The target is an XRE family transcriptional regulator from Actinomycetes.

Target sequence: MVTEQNSPHERWVPGAGRDNEEVRAGREEARLAFELGTAVRKRRLALGLTQEELARRAGLTQPALSRLESGGPTPTIGVLDRLAHALGAKLKVEFTDAA

Starting nanobody, numbered sequentially along the chain: EVQLVESGGGLVQAGGFLRLSCELRGSISGLYTMAWFRQAPGKEREFVAGMDWDADYAEFVKGRFTISRDNAKSTVYLQMSSLKPEDTAIYFCARSRDPLLLVFPEDYDYWGRGTQVTVSS

Predicted complex (target, then binder):
């Protein structure tokens, strides 16, 4: 899904407030993907694993793992859980209040 | 209903070429990836090539096979060159809902019926 952040048509448009939800959702999705990728990379490095070795354990190609670590697409929960196990970790999902 | 239709297999001599096609028919929504697997007699299905945002290939076919996509036709192609007798197998097209390219066959939820590729010496 494409979200425009710096579109020249966003300066002042009637209904701009209605688009704030989509822009904020897109930024949060990108932030979460980046945080996940960073966490995977940090744990992999702490274990001394190459991307190739971790990808092999998790059933990914090495380029797919590299994209994940760089904040790319997030895998399905099943694949994410398999990735966590390969990293000696447990997958925990919580919903917290949005404060 | 989703259906995968392969075509393009056949008998070729070593060093030859084949182009496999896989058309995805049915409702196509959301993210998905497509991949080619193969299965020789008595062996397990193994990943050959696949495509998410970019193409990627099993080591044993790098430099010889090229995967491409025509989104208007919902079709992926596998261009096979420098074929060897070891490439003889049934080739299957498969689809996964995961946005990252996966190499385990059990991660794919739809499969074509397969197309036979036979490479003679």
């Amino acid at each position: 899904m494409v979200t425009e952040q710096n579109s020249p048509h966003e300066r002042w448009v009637p209904g701009a407030g209605r688009d704030n939800e989509e822009v904020r959702a897109g930024r949060e999705e990108a932030r979460l993907a980046f945080e996940l990728g960073t966490a995977v990379r940090k744990r992999r490095l702490a274990l001394g694993l190459t991307q190739e070795e971790l990808a092999r354990r998790a059933g990914l190609t090495q380029p797919a793992l590299s994209r994940l670590e760089s904040g790319g697409p997030t895998p399905t929960i099943g694949v994410l859980d398999r990735l966590a196990h390969a990293l000696g970790a447990k997958l925990k999902v919580e919903f917290t209040d949005a404060a | 209903e989703v259906q995968l239709v392969e075509s393009g297999g056949g008998l070729v001599q070593a060093g030859g070429f084949l182009r496999l096609s896989c058309e995805l028919r049915g409702s196509i929504s959301g993210l998905y990836t497509m991949a080619w697997f193969r299965q020789a007699p008595g062996k397990e299905r193994e990943f050959v090539a696949g495509m998410d945002w970019d193409a990627d290939y099993a080591e044993f076919v790098k430099g010889r096979f090229t995967i491409s996509r025509d989104n208007a036709k919902s079709t992926v192609y596998l261009q096979m060159s420098s074929l060897k007798p070891e490439d003889t197998a049934i080739y299957f097209c498969a689809r996964s809902r995961d946005p990252l390219l996966l190499v385990f066959p059990e991660d794919y939820d739809y499969w074509g019926r397969g197309t036979q590729v036979t490479v003679s010496s």

All structures and binding outcomes here are computed predictions, not measurements.

## Round 1: Asp98Lys

Swapped into the starting design, our initial reference, aspartate 98 to lysine severely impairs predicted binding. In the binder's CDR3 loop, Asp98 rests against target Pro75 and Thr76 and hydrogen-bonds to the threonine's side chain and backbone. Lysine cannot accept such bonds, which may explain why no reliable binding geometry emerges.

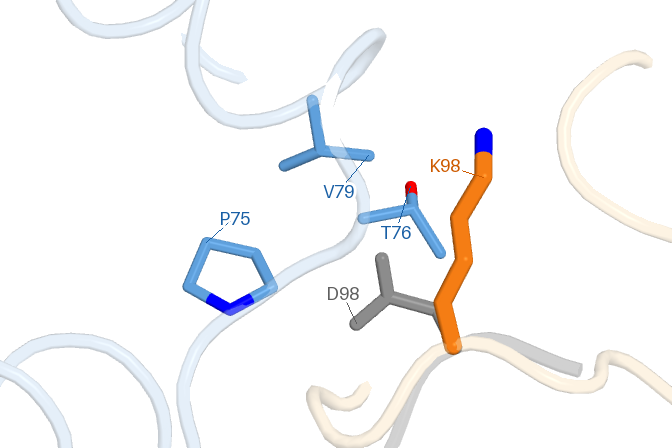
Asp98Lys laid onto the reference pose, with the old side chain gray, the new one orange and target Pro75, Thr76 and Val79 blue. The close-ups each come from a single predicted structure, whose polar contacts are dashed; the discussion ignores those that don't recur across predictions.

## Round 2: Val103Asn

Introduced into CDR3, valine 103 to asparagine is a predicted setback for binding. Val103 touches target Gly59, and their backbones share a hydrogen bond. Asparagine keeps that bond, adds another to the target's Leu60 backbone and leans toward Thr61. The extra bond apparently does not repay the loss of valine's nonpolar fit against Gly59.

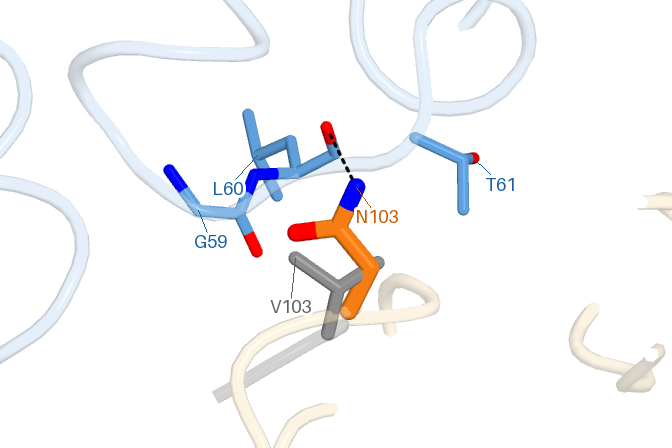
Val103Asn beside target Gly59, Leu60 and Thr61.

## Round 3: Leu101Trp

Compared with the reference, the binder carrying leucine 101 to tryptophan shows a loss of predicted affinity. Leu101, in CDR3, lies against target Thr61. Tryptophan forms a backbone hydrogen bond there and reaches Pro63, Ala64 and Arg67, but the binder shifts: its Trp53 leaves target Pro73, and its Leu100 leaves target Leu68. The bulky ring seems to gain contacts at its neighbors' expense.

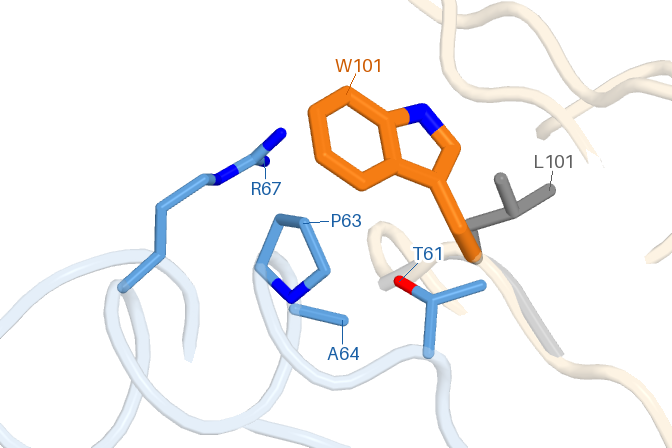
Leu101Trp with target Thr61, Pro63, Ala64 and Arg67.

## Round 4: Asp98Leu

Aspartate 98 to leucine probably brings a large loss in affinity, as modelled. Leucine resembles aspartate in shape, but its side chain cannot hydrogen-bond to target Thr76, and the complex becomes uncertain. Shape alone appears insufficient here.

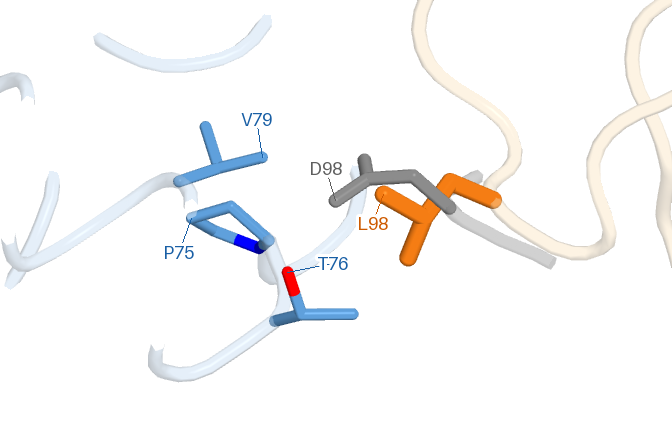
Asp98Leu near target Pro75, Thr76 and Val79.

## Round 5: Asp98Thr

Following aspartate 98 to threonine, predicted affinity falls sharply below that of the reference. No dependable docking is found. Threonine is polar, but its short, neutral side chain presumably cannot reproduce the carboxylate's hold on target Thr76.

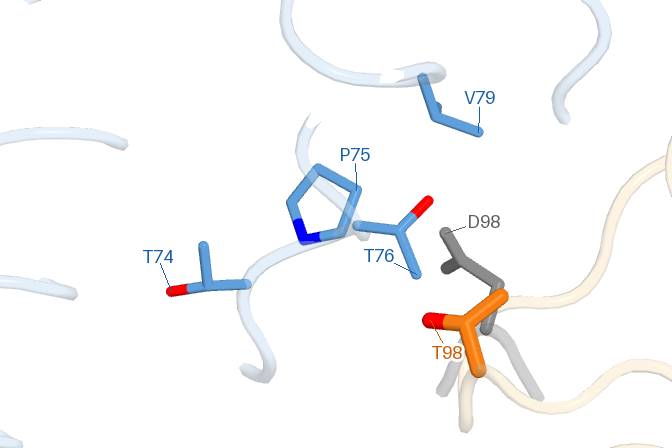
Asp98Thr overlaid on the reference pose, with target Thr74, Pro75, Thr76 and Val79.

## Round 6: Asp98His

Placed in the reference, aspartate 98 to histidine impairs predicted binding, though less than the earlier substitutions here. Histidine can accept a hydrogen bond, but its ring may fit poorly where aspartate meets target Thr76. The binder's placement is again unresolved.

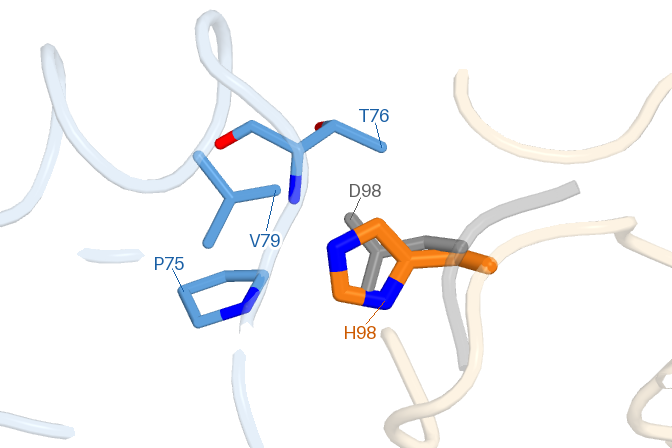
Asp98His beside target Pro75, Thr76 and Val79.

## Round 7: Leu102Phe

Leucine 102 to phenylalanine is a major setback for predicted binding. Leu102, in CDR3, nestles against target Leu60 and Val79. Phenylalanine is also hydrophobic, yet yields no convincing complex, suggesting that this patch needs a particular shape that a broad, flat ring lacks.

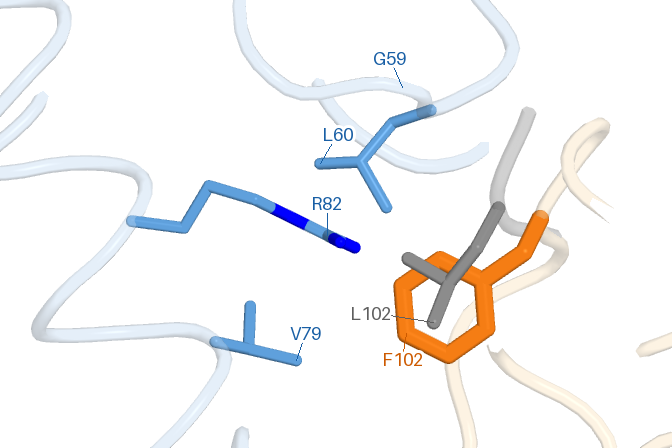
Leu102Phe among target Gly59, Leu60, Val79 and Arg82.

## Round 8: Pro99Asp

Relative to the reference, the binder with proline 99 to aspartate loses predicted affinity. Pro99 sits against target Pro73 and Pro75, and its ring restrains CDR3. Aspartate loosens the backbone and brings charge to a nonpolar contact; either could explain why the variant has no well-defined position on the target.

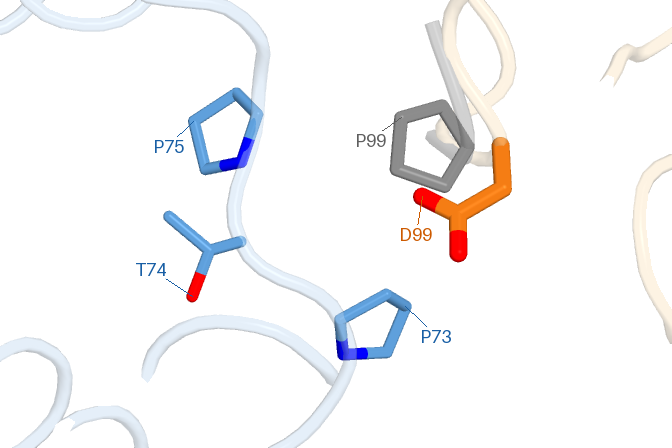
Pro99Asp superimposed on the reference pose, with target Pro73, Thr74 and Pro75.

## Round 9: Val103Asp

The prediction for valine 103 to aspartate is probably a large loss in affinity. No trustworthy pose replaces the one that sets valine against target Gly59. As with asparagine, polarity seems unwelcome, and a negative charge near the target's backbone carbonyls may add to the cost.

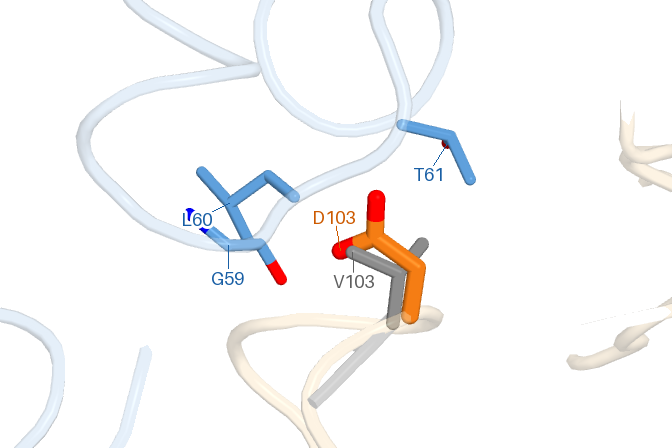
Val103Asp laid onto the reference pose, with target Gly59, Leu60 and Thr61.

## Round 10: Asp56Leu

Computed affinity decreases steeply after aspartate 56 to leucine. Asp56, in CDR2, hydrogen-bonds to target Thr61 and touches Pro63. Leucine cannot make that side-chain bond, a plausible reason why the model no longer settles on a binding mode.

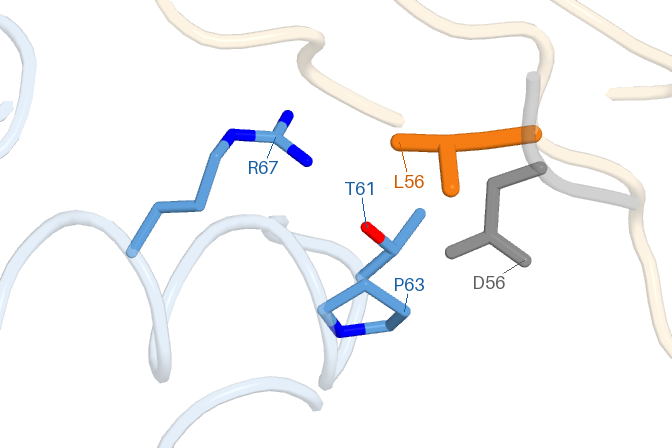
Asp56Leu near target Thr61, Pro63 and Arg67.

## Round 11: Leu100Ile

Swapped into the reference, leucine 100 to isoleucine leaves predicted binding essentially unaltered. Leu100 reaches from CDR3 into a hydrophobic pocket formed by target Leu60, Ala64, Leu68, Pro73 and Pro75. Isoleucine keeps all but the Pro73 contact, so it apparently fills the pocket adequately. With nothing gained, leucine stays.

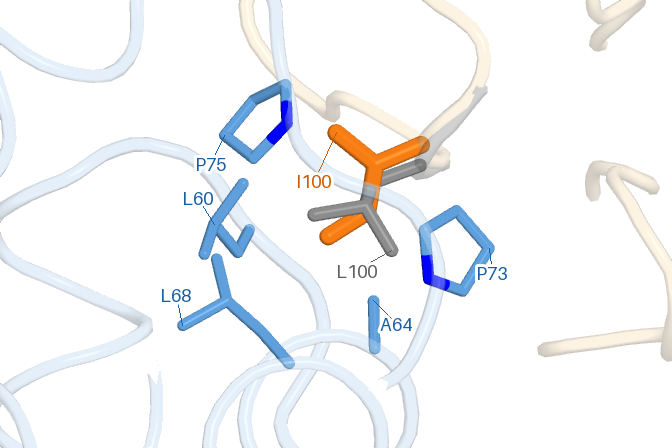
Leu100Ile among target Leu60, Ala64, Leu68, Pro73 and Pro75.

## Round 12: Leu102Pro

Introduced into this binder, leucine 102 to proline is a setback for modelled binding. The arrangement of the partners becomes doubtful. Proline probably cannot span target Leu60 and Val79 as leucine does, and it may also distort the loop.

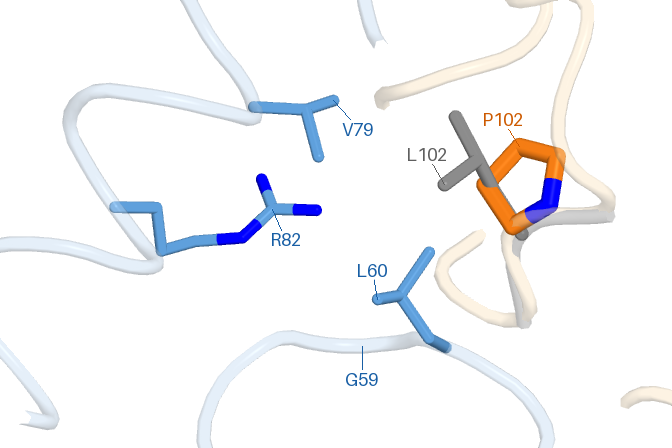
Leu102Pro overlaid on the reference pose, with target Gly59, Leu60, Val79 and Arg82.

## Round 13: Asp98Gln

Against the reference, the binder carrying aspartate 98 to glutamine shows lower predicted affinity. Glutamine can hydrogen-bond, but is longer and uncharged, and it too leaves the docking uncertain. Together, the substitutions here suggest that target Thr76 needs both aspartate's reach and its carboxylate.

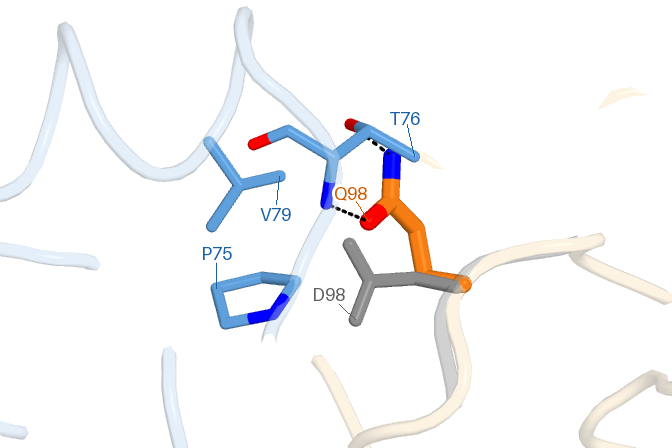
Asp98Gln beside target Pro75, Thr76 and Val79.

## Round 14: Leu102Ile

Leucine 102 to isoleucine reads as a probable loss in computed affinity. Isoleucine retains the contact with target Val79 but loses Leu60, and the binder shifts. Branching closer to the backbone, tolerated at binder position 100, seems to spoil the fit here.

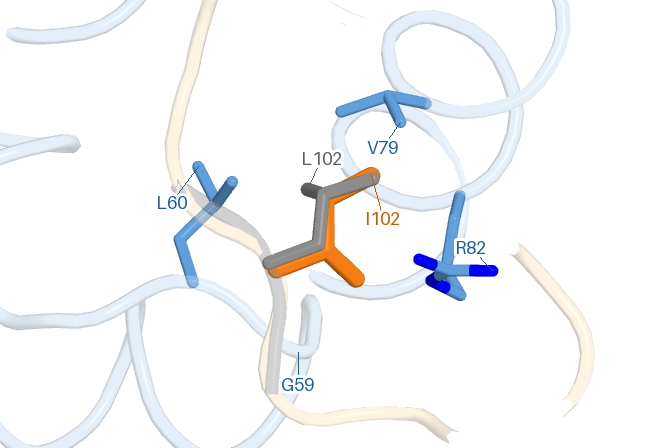
Leu102Ile with target Gly59, Leu60, Val79 and Arg82.

## Round 15: Leu101Gln

Following leucine 101 to glutamine, predicted affinity increases over the reference. Glutamine stays against target Thr61 and adds a backbone hydrogen bond to it, while binder Trp53 loses its hold on target Pro73. Tryptophan made the same bond, so the difference may be that slender glutamine does so without displacing the binder. This variant becomes the reference.

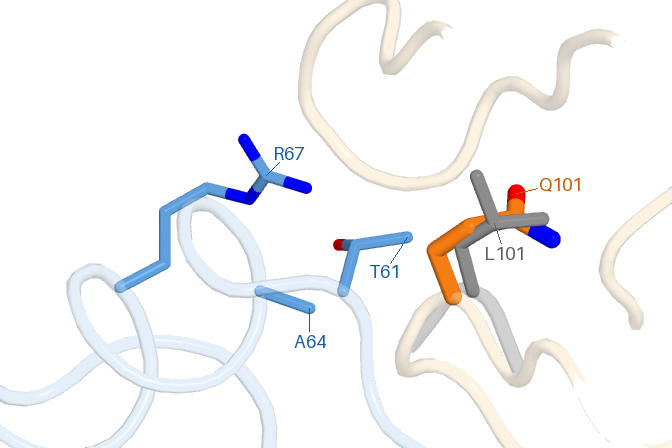
Leu101Gln near target Thr61, Ala64 and Arg67.

## Round 16: Trp53Gln

Added to the new reference, tryptophan 53 to glutamine boosts predicted binding. Trp53, in CDR2, now only grazes target Met1, Arg67 and Pro73, and glutamine makes no persistent contact. The contacts do not explain the gain, though shedding an underused bulky ring may help. The mutation joins Gln101 in the reference.

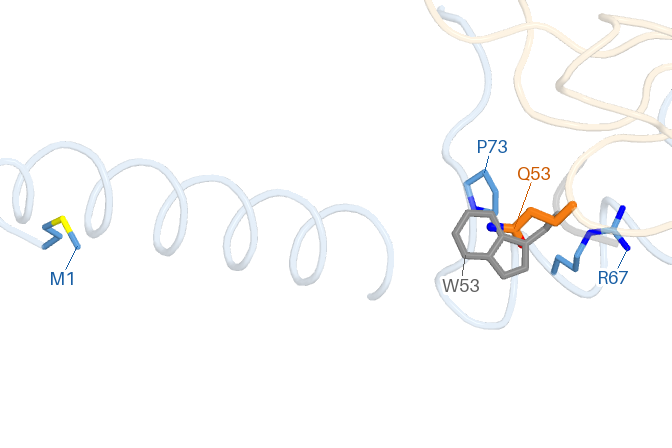
Trp53Gln with target Met1, Arg67 and Pro73.

## Round 17: Asp54Trp

Introduced into this binder, aspartate 54 to tryptophan is a neutral change for predicted binding. Asp54, in CDR2, forms a salt bridge with target Arg67, whereas tryptophan lies against that arginine. One interaction apparently compensates for the other, and the reference keeps aspartate.

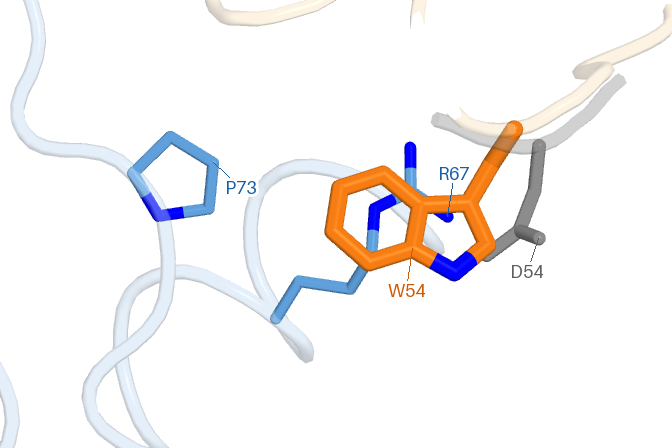
Asp54Trp near target Arg67 and Pro73.

## What the target wants

The best design combines leucine 101 to glutamine with tryptophan 53 to glutamine. It is predicted to bind far better than the starting nanobody, with moderate confidence in the modelled interface.

Final sequence: EVQLVESGGGLVQAGGFLRLSCELRGSISGLYTMAWFRQAPGKEREFVAGMDQDADYAEFVKGRFTISRDNAKSTVYLQMSSLKPEDTAIYFCARSRDPLQLVFPEDYDYWGRGTQVTVSS

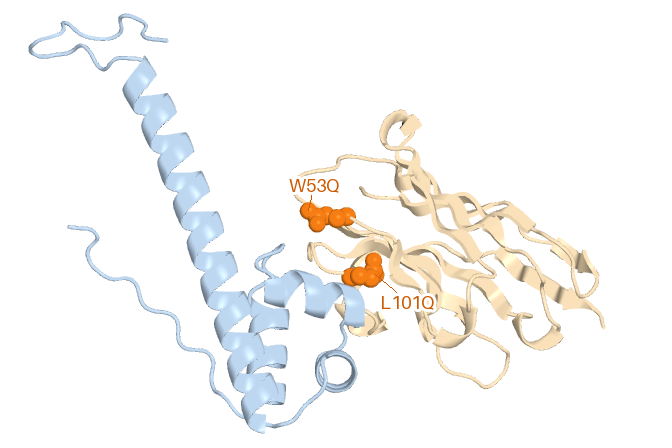
The final complex, with the target pale blue, the binder pale orange and the mutated side chains as orange spheres.

The predictions favor an interface carried mainly by the binder's CDR3. Its nonpolar center needs Pro99 against target Pro73, leucine or isoleucine at 100 in the hydrophobic pocket, and Leu102 across target Leu60 and Val79. Binder Gln101 and Val103 make backbone hydrogen bonds to target Thr61 and Gly59, respectively, with a slender polar side chain preferred at 101 and a small nonpolar one at 103.

Around this center, the models favor binder Asp98 bonding to target Thr76, and binder Asp56 bonding to target Thr61 while pairing with Arg67. Position 54 accepts aspartate or tryptophan against that arginine, and position 53 does better with glutamine than tryptophan. Binder Phe47 touches target Thr61, and binder Phe104 and Asp107 engage target Arg82, but these positions remain untested.

The predictions argue against replacing Asp98 or Asp56, putting polar side chains at 99 or 103, crowding 101 with a large ring, or reshaping Leu102. Added contacts appear worthwhile only when they leave the central fit intact.